Refining a nanobody against an ArnR1-like winged helix-turn-helix protein

The target is an ArnR1-like winged helix-turn-helix domain-containing protein from Chlamydiota, possibly just one domain of it: MTQKAMTKDEIFVLKLYELAMQSGTPYGQIDCLEIAKAIGQNTKGAQVIARDLAQANFIKKAEVNKVYLTDHGLKLVSQIVEQQQKS

The starting nanobody, numbered sequentially like the target rather than by an antibody scheme, is: QVQLVESGGGVVQPGRSLRLSCAASGSLSGILVVGWYRQAPGKQRELVASIFTGTGSTNYADSVKGRFTISRDNSKNTMYLQMNSLKPEDTAVYYCYANKVIPLGGPGVAQYDYWGQGTQVTVSS

This is the structural model for those sequences.
Amino acid sequence: MTQKAMTKDEIFVLKLYELAMQSGTPYGQIDCLEIAKAIGQNTKGAQVIARDLAQANFIKKAEVNKVYLTDHGLKLVSQIVEQQQKS
Amino acid sequence: QVQLVESGGGVVQPGRSLRLSCAASGSLSGILVVGWYRQAPGKQRELVASIFTGTGSTNYADSVKGRFTISRDNSKNTMYLQMNSLKPEDTAVYYCYANKVIPLGGPGVAQYDYWGQGTQVTVSS
């Protein structure tokens, strides 16, 4: 095991994209608790990840506990997938 | 500039099976989601099944779980929907779908939805 492990931030943003696309738009607003459950994080861990991603402008917060991708975040999703497929 | 072409639709009796195929061609890099939607008369188009290309994760509408299976053969750029135990309520036009995401220069990103022309599935009771 030498490379290509995804960080928790990367795992979060990929899952956000996946869930958003189930509603038909990559910018869909998704409950942070739903993301947490899907990636195996407790609520506090997911909140720390979301805070860091929001500070980096990869996501934004909407109503209570909902998050969505920015354009910068969607670009990151594309880059992560491309990196995984090249290896 | 992605072309999607469906095949495999038809008329079948309840309880039977069909397999839909979707062949993709053109500029396929950047496709992050592939899947199937369906639209029954008088209803809105709904997601049936999808694959996230980043992880291979699949998703299914509740109404088809356990009966339908989405799969992909990357060597042929072809996606399949195996539809078992068909019911009259599965009658619809089925559309192949892809979402493509392309980084642009600077902070920008573009995303594109591509649709096939649709294939009719009719389950007569």

Every structure and every effect on binding here is a computed prediction, not a measurement.

Problem: Does predicted binding survive S57R and N59T, both in the binder's CDR2, intact?

Solution: No, it weakens, and the starting design remains the incumbent. S57 hydrogen bonds to target E18, whereas arginine only rests against it and brings a positive charge near target K15. T59 still touches target Q22 but lacks asparagine's hydrogen bond to it. The lost bonds or the repulsion could be responsible.

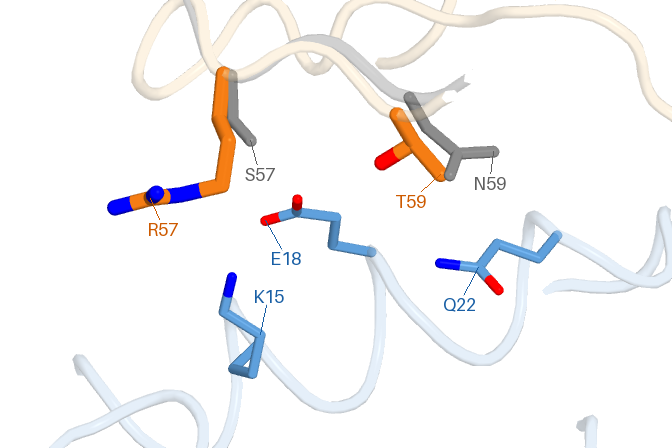
S57R and N59T beside target K15, E18 and Q22, with old side chains gray, new ones orange and target residues blue. In every panel, a dashed line is a polar contact in that particular model; only those that persist from model to model count as bonds in the text.

Problem: Indicate whether L32V in CDR1, with T55Y in CDR2, raises, lowers or preserves predicted binding.

Solution: It lowers it sharply, and the incumbent stays. L32 lies against target Y17 and V81, while T55 has no consistent contact. The variant cannot be placed reliably on the target, so there are no new contacts to read. Valine may be too short, or tyrosine too bulky.

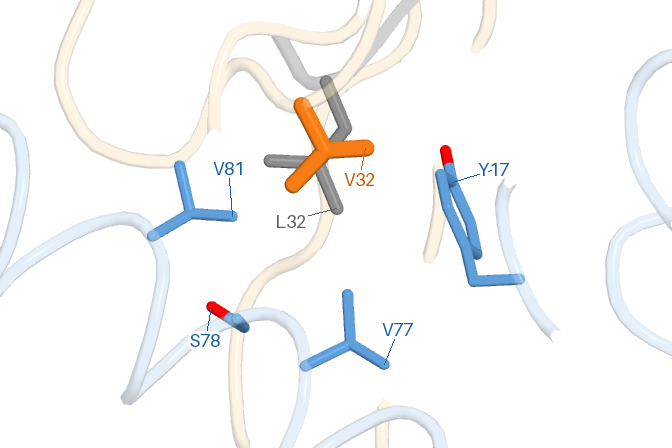
L32V with target Y17, V77, S78 and V81.

Problem: Does P103S, in CDR3, gain or lose predicted affinity compared with the incumbent?

Solution: Neither; it is about the same, and proline stays. P103 touches target K75 and S78, and serine keeps only the K75 contact. Neither the rigid ring nor its contact with S78 seems essential.

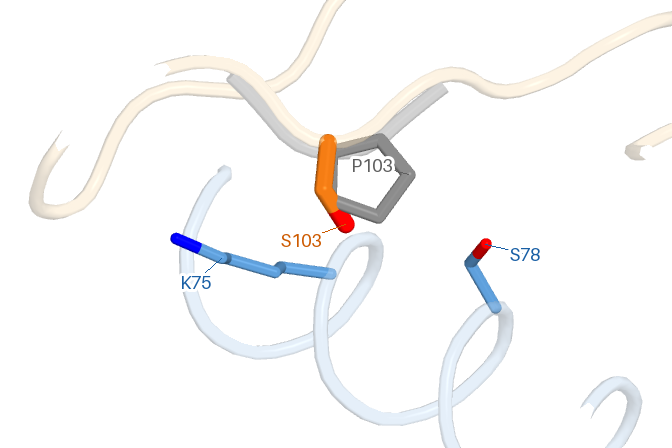
P103S with target K75 and S78.

Problem: How does G54E in CDR2, with V109G in CDR3, look for predicted binding?

Solution: Very poor, and the pair is dropped. G54 only grazes target V81, and glutamate adds a hydrogen bond to target Q85. V109 nestles against target D71, L74 and K75, while glycine offers just a backbone hydrogen bond to D71. Binder V101 gains contact with target Y17, but N59 loses its bond to Q22, and F52 and P103 also lose contacts. Removing the valine's packing is a plausible cause, though the replacements are not separated.

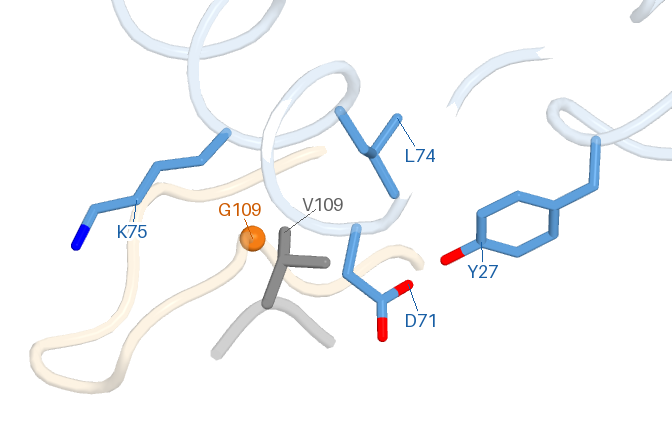
V109G with target Y27, D71, L74 and K75.

Problem: True or false: relative to the incumbent, N59Q in CDR2 with N99H in CDR3 is predicted to favor binding.

Solution: True, and this design becomes the incumbent. The longer Q59 keeps the hydrogen bond to target Q22 and also reaches the backbone of target E18. H99 retains asparagine's hydrogen bond to target Y17 and its contact with M21, while its ring adds packing on Y17 and P26. Binder L32 now touches target S78, and Q111 trades contacts with target P26 and L74 for a hydrogen bond to Y27. Both replacements extend a polar side chain, and either could supply the gain.

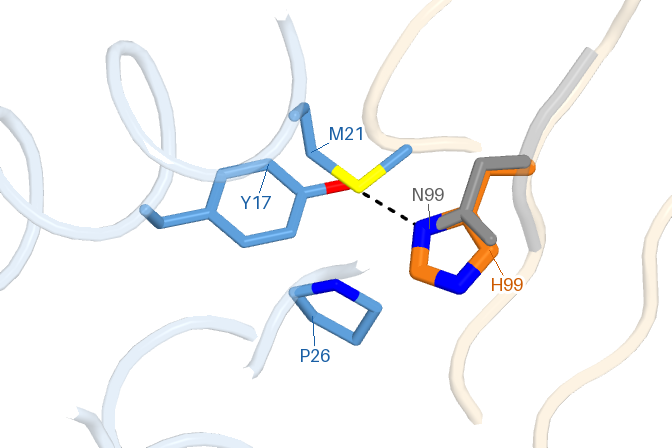
N99H with target Y17, M21 and P26.

Problem: Does predicted binding survive G54M in CDR2 and L104Q in CDR3 intact?

Solution: Yes, essentially intact, and the incumbent stays. Methionine reaches target M6, L14, V81 and Q84, far beyond glycine. Q104 keeps leucine's hydrogen bond to target K75, which uses the binder's backbone. Binder P103 picks up target Q79, but L32 and V101 lose, respectively, their packing and backbone bond with target S78. Gains and losses may cancel.

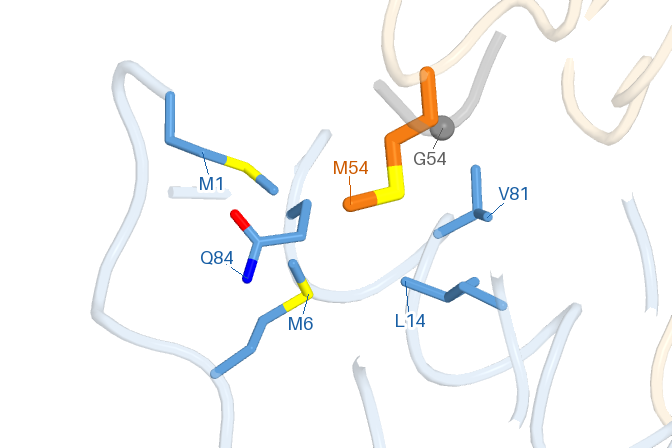
G54M with target M1, M6, L14, V81 and Q84.

Problem: Indicate whether G54Y alone raises, lowers or preserves predicted binding.

Solution: It preserves it, and glycine stays. Tyrosine covers the same target patch as methionine, and binder Q111 regains target L74. However, binder F52 loses target L14 and V81, and V33 loses M21. There is room for bulk at 54, but the ring seems to take over contacts from its neighbor.

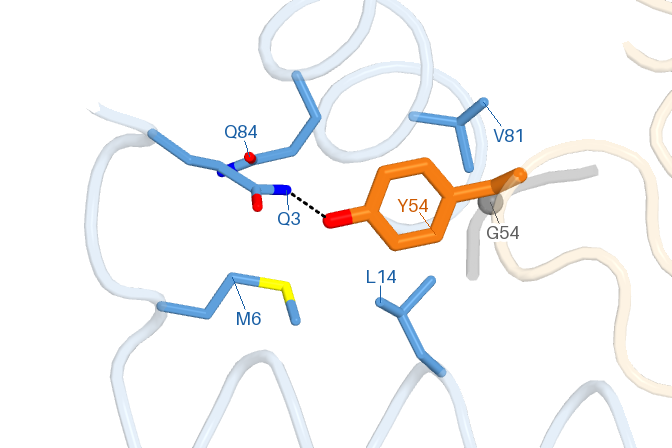
G54Y with target Q3, M6, L14, V81 and Q84.

Problem: Does L32N in CDR1, with P103V in CDR3, gain or lose predicted affinity?

Solution: It loses a great deal and is discarded. In the incumbent, L32 touches target Y17, S78 and V81, and P103 touches K75 and S78. The variant yields no dependable complex. Since 103 tolerates serine, suspicion falls on a polar amide at the largely hydrophobic site around 32, although P103V is not tested alone.

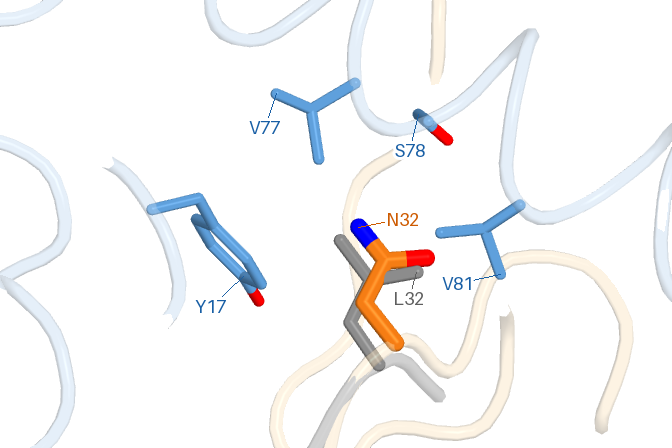
L32N with target Y17, V77, S78 and V81.

Problem: How does V101I, in CDR3, look for predicted binding?

Solution: Poor; it deteriorates, and valine stays. Both residues sit against target L74 and S78, but the backbone hydrogen bond to S78 disappears with isoleucine. The extra carbon may nudge the loop away from the helix. That bond also vanishes in the neutral G54M and L104Q design, so it is probably not the whole explanation.

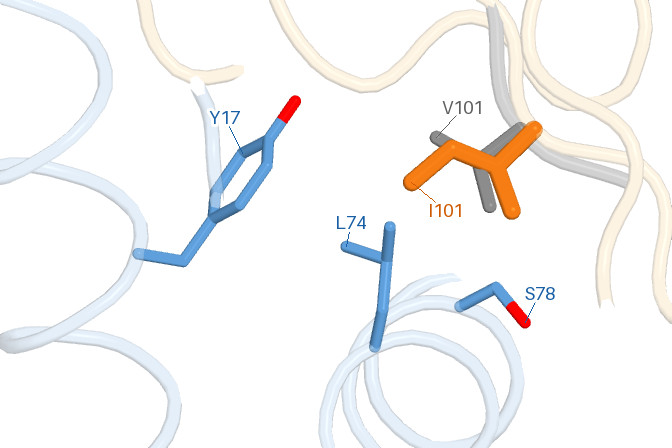
V101I with target Y17, L74 and S78.

Problem: True or false: V33A, in CDR1, is predicted to favor binding.

Solution: True, and it joins Q59 and H99 in the new incumbent. Valine touches target Y17 and M21, and alanine only Y17. Binder F52 shifts from target L14 and V81 onto M21, and T55 gains a hydrogen bond to target E18. The smaller side chain apparently lets CDR2 settle into a better fit.

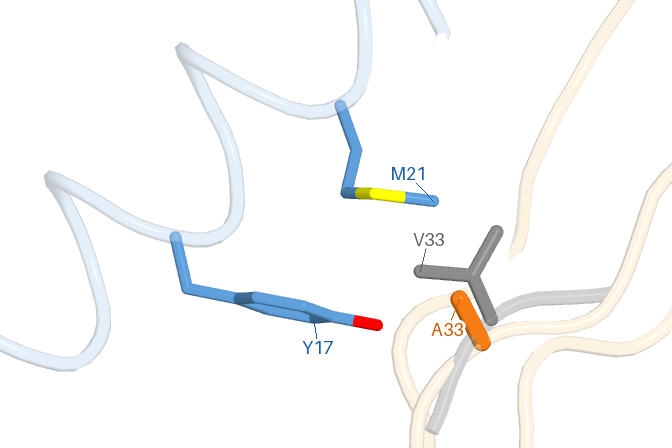
V33A with target Y17 and M21.

Problem: Does predicted binding survive P103Y and P107D, both in CDR3, intact?

Solution: No, it weakens, and both prolines stay. P103 now touches only target K75. Tyrosine adds S78 and Q79, with hydrogen bonds to E82 and the Q79 backbone. D107 rests on target H72, where proline only skims D71, H72 and K75. Binder Q111 gains target P26, but the backbone bonds from V101 to target S78 and from L104 to K75 disappear, as does V109's contact with L74. The new contacts may come at the expense of the loop's seating.

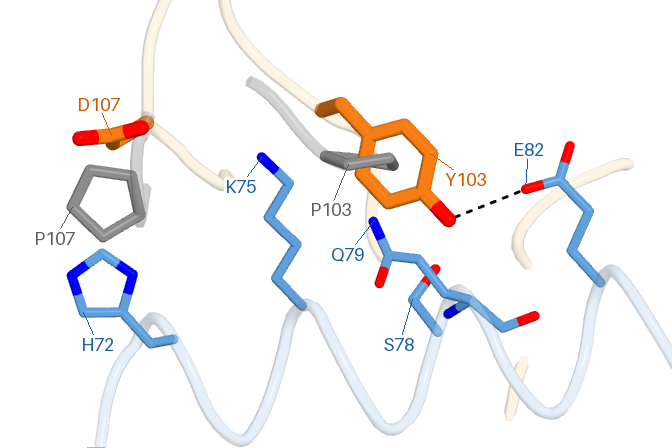
P103Y and P107D with target H72, K75, S78, Q79 and E82.

Problem: Indicate whether L32F, in CDR1, raises, lowers or preserves predicted binding.

Solution: It lowers it greatly, so leucine stays. Phenylalanine keeps target Y17 and V81, loses S78, and reaches E18 and V77. Binder Q111 gains target P26, but A33 leaves Y17, and the hydrogen bonds from S57 to E18 and from V101 to S78 break. The ring seems to disturb all three CDRs, suggesting that this site needs leucine's shape as well as its hydrophobicity.

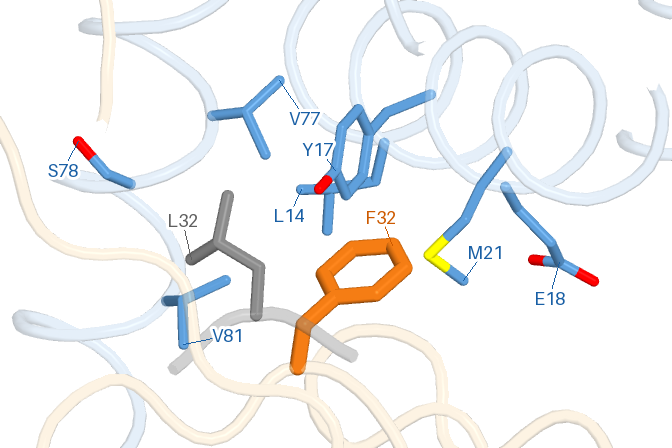
L32F with target Y17, E18, V77, S78 and V81.

Problem: Does the CDR2 reversion Q59N gain or lose predicted affinity?

Solution: Neither; it is conserved, and glutamine stays. In this incumbent, Q59 hydrogen bonds to the backbone of target E18, while asparagine bonds to Q22 instead. Both lean on Q22. The amides appear interchangeable, hinting that N99H drove the earlier joint gain, although that came before V33A.

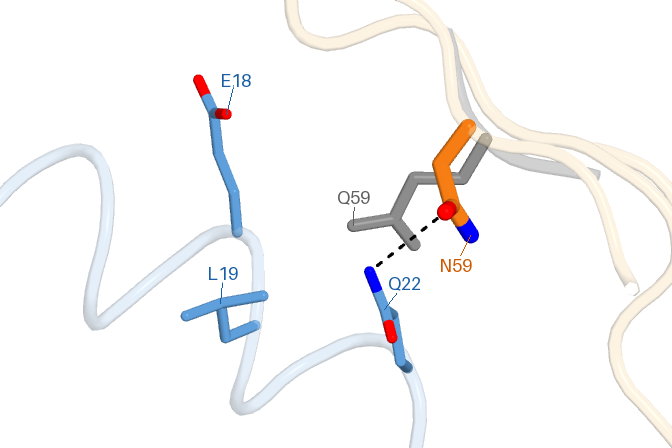
Q59N with target E18, L19 and Q22.

Problem: How does S57D, in CDR2, look for predicted binding?

Solution: Unremarkable, with little change, and serine stays. Aspartate gives up the hydrogen bond to target E18 and sits against that like-charged residue, but forms a salt bridge with target K15. Attraction may offset repulsion. With opposite charges so close on the target, either charge at 57 meets an unfriendly neighbor.

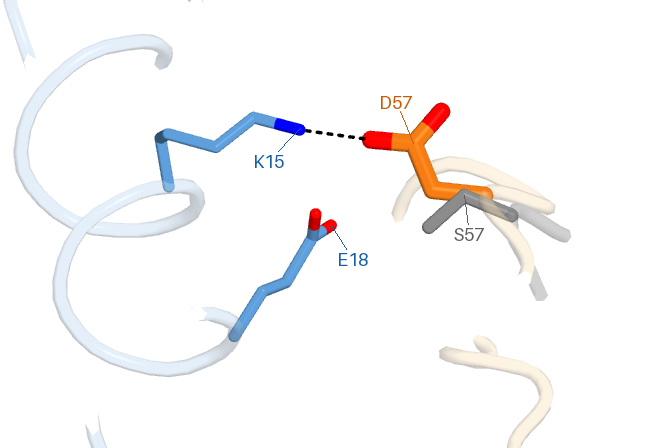
S57D with target K15 and E18.

Problem: True or false: F52N with Q59N, both in CDR2, is predicted to favor binding.

Solution: False; it strongly disfavors it, and the incumbent stays. F52 spans target Y17, E18 and M21, whereas asparagine contacts only E18, with a hydrogen bond. N59 again bonds to target Q22 in place of the E18 backbone, and binder T53 gains a bond to target Q85. Because Q59N alone is neutral, F52N is the likely cause: polar bonds seem a poor substitute for the ring's packing.

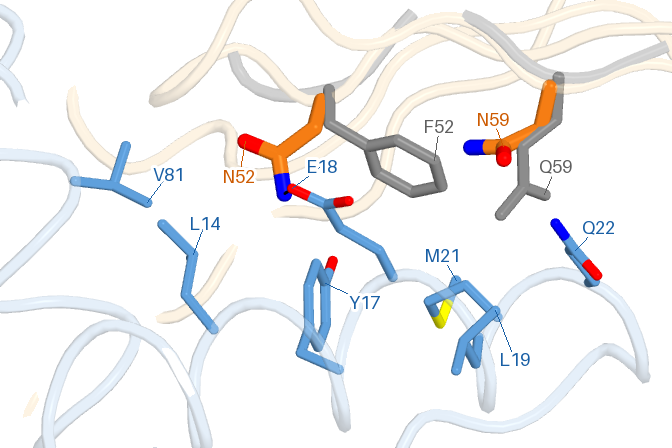
F52N and Q59N with target Y17, E18, M21 and Q22.

Problem: Does predicted binding survive F52H and Q59Y, both in CDR2, intact?

Solution: No, it weakens, and neither is kept. Histidine holds on to target Y17 and E18 but misses M21. Tyrosine touches target Q22 without glutamine's bond to the E18 backbone. The drop is smaller than with F52N, consistent with a ring preserving some packing, but the share of each replacement is unknown.

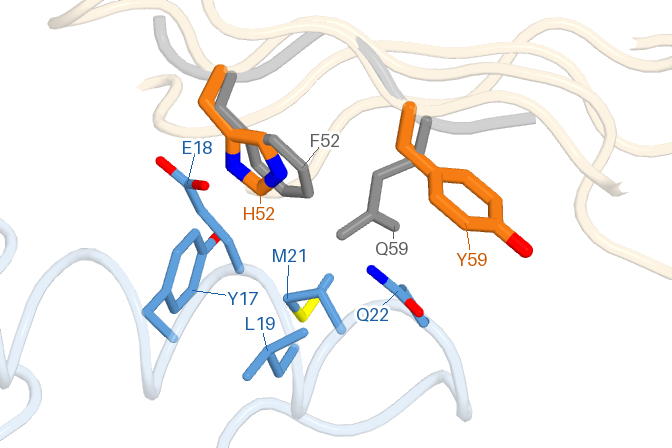
F52H and Q59Y with target Y17, E18, M21 and Q22.

Problem: Indicate whether L104R, in CDR3, raises, lowers or preserves predicted binding.

Solution: It preserves it, and leucine stays. Arginine, like leucine and glutamine, contacts the target through a backbone hydrogen bond to K75. The side chain seems to matter little.

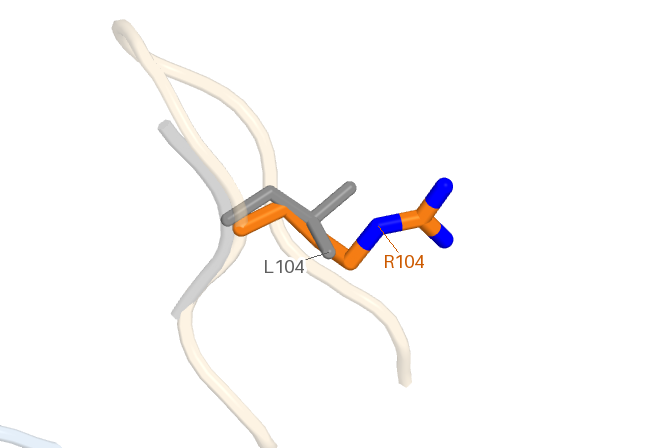
L104R, with no target residue near enough to be drawn.

Problem: Does H99W, in CDR3, gain or lose predicted affinity?

Solution: It loses heavily, and histidine stays. Tryptophan still touches target Y17, M21 and P26 and adds L74, but lacks the hydrogen bond to Y17 that both asparagine and histidine make. Binder A33 also loses target Y17, framework L47 loses Q22, and Q59 loses its bond to the E18 backbone. The larger ring probably crowds the interface.

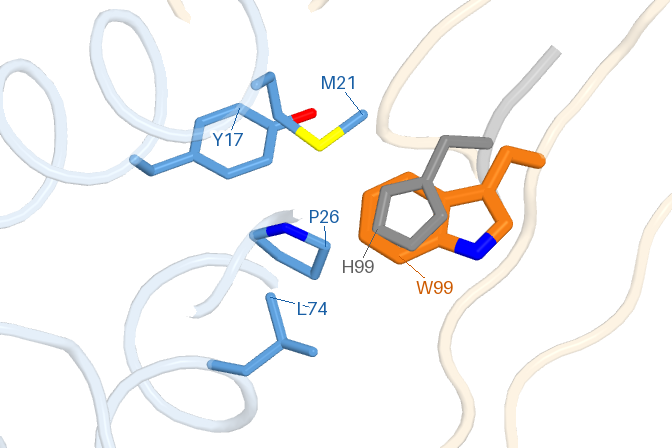
H99W with target Y17, M21, P26 and L74.

The best design overall carries V33A, N59Q and N99H. It has a confidently modelled interface and is predicted to bind far better than the start: QVQLVESGGGVVQPGRSLRLSCAASGSLSGILAVGWYRQAPGKQRELVASIFTGTGSTQYADSVKGRFTISRDNSKNTMYLQMNSLKPEDTAVYYCYAHKVIPLGGPGVAQYDYWGQGTQVTVSS

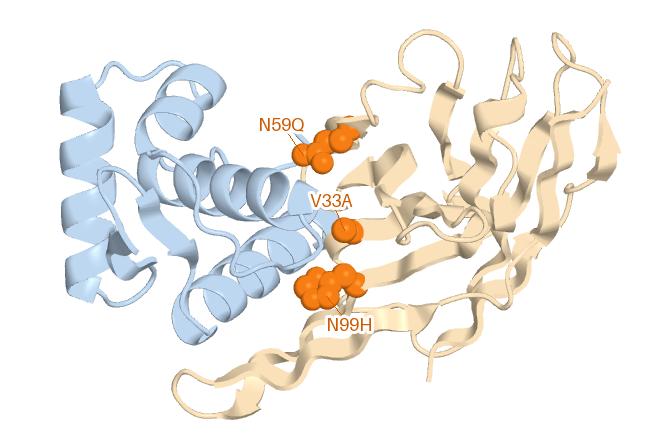
The final complex, with the target pale blue, the binder pale orange and side chains that differ from the start as orange spheres.

The predictions favor a closely fitted cluster around target Y17 and M21. On the binder, that means leucine at 32, a small alanine at 33, a hydrophobic ring at 52, and histidine at 99 to combine packing with a hydrogen bond to Y17. Along target E18 and Q22, they favor modest polar side chains: T55, serine or aspartate at 57, and either amide at 59.

Against target L74, K75 and S78, the predictions favor keeping V101, probably V109, and a CDR3 shape that preserves the backbone hydrogen bonds from 101, 104 and 106. Positions 54 and 104 tolerate varied side chains without predicted gain, and 103 accepts serine. They disfavor extra bulk at 32, 99 and 101, a small polar residue at 52, and new peripheral contacts that cost existing ones.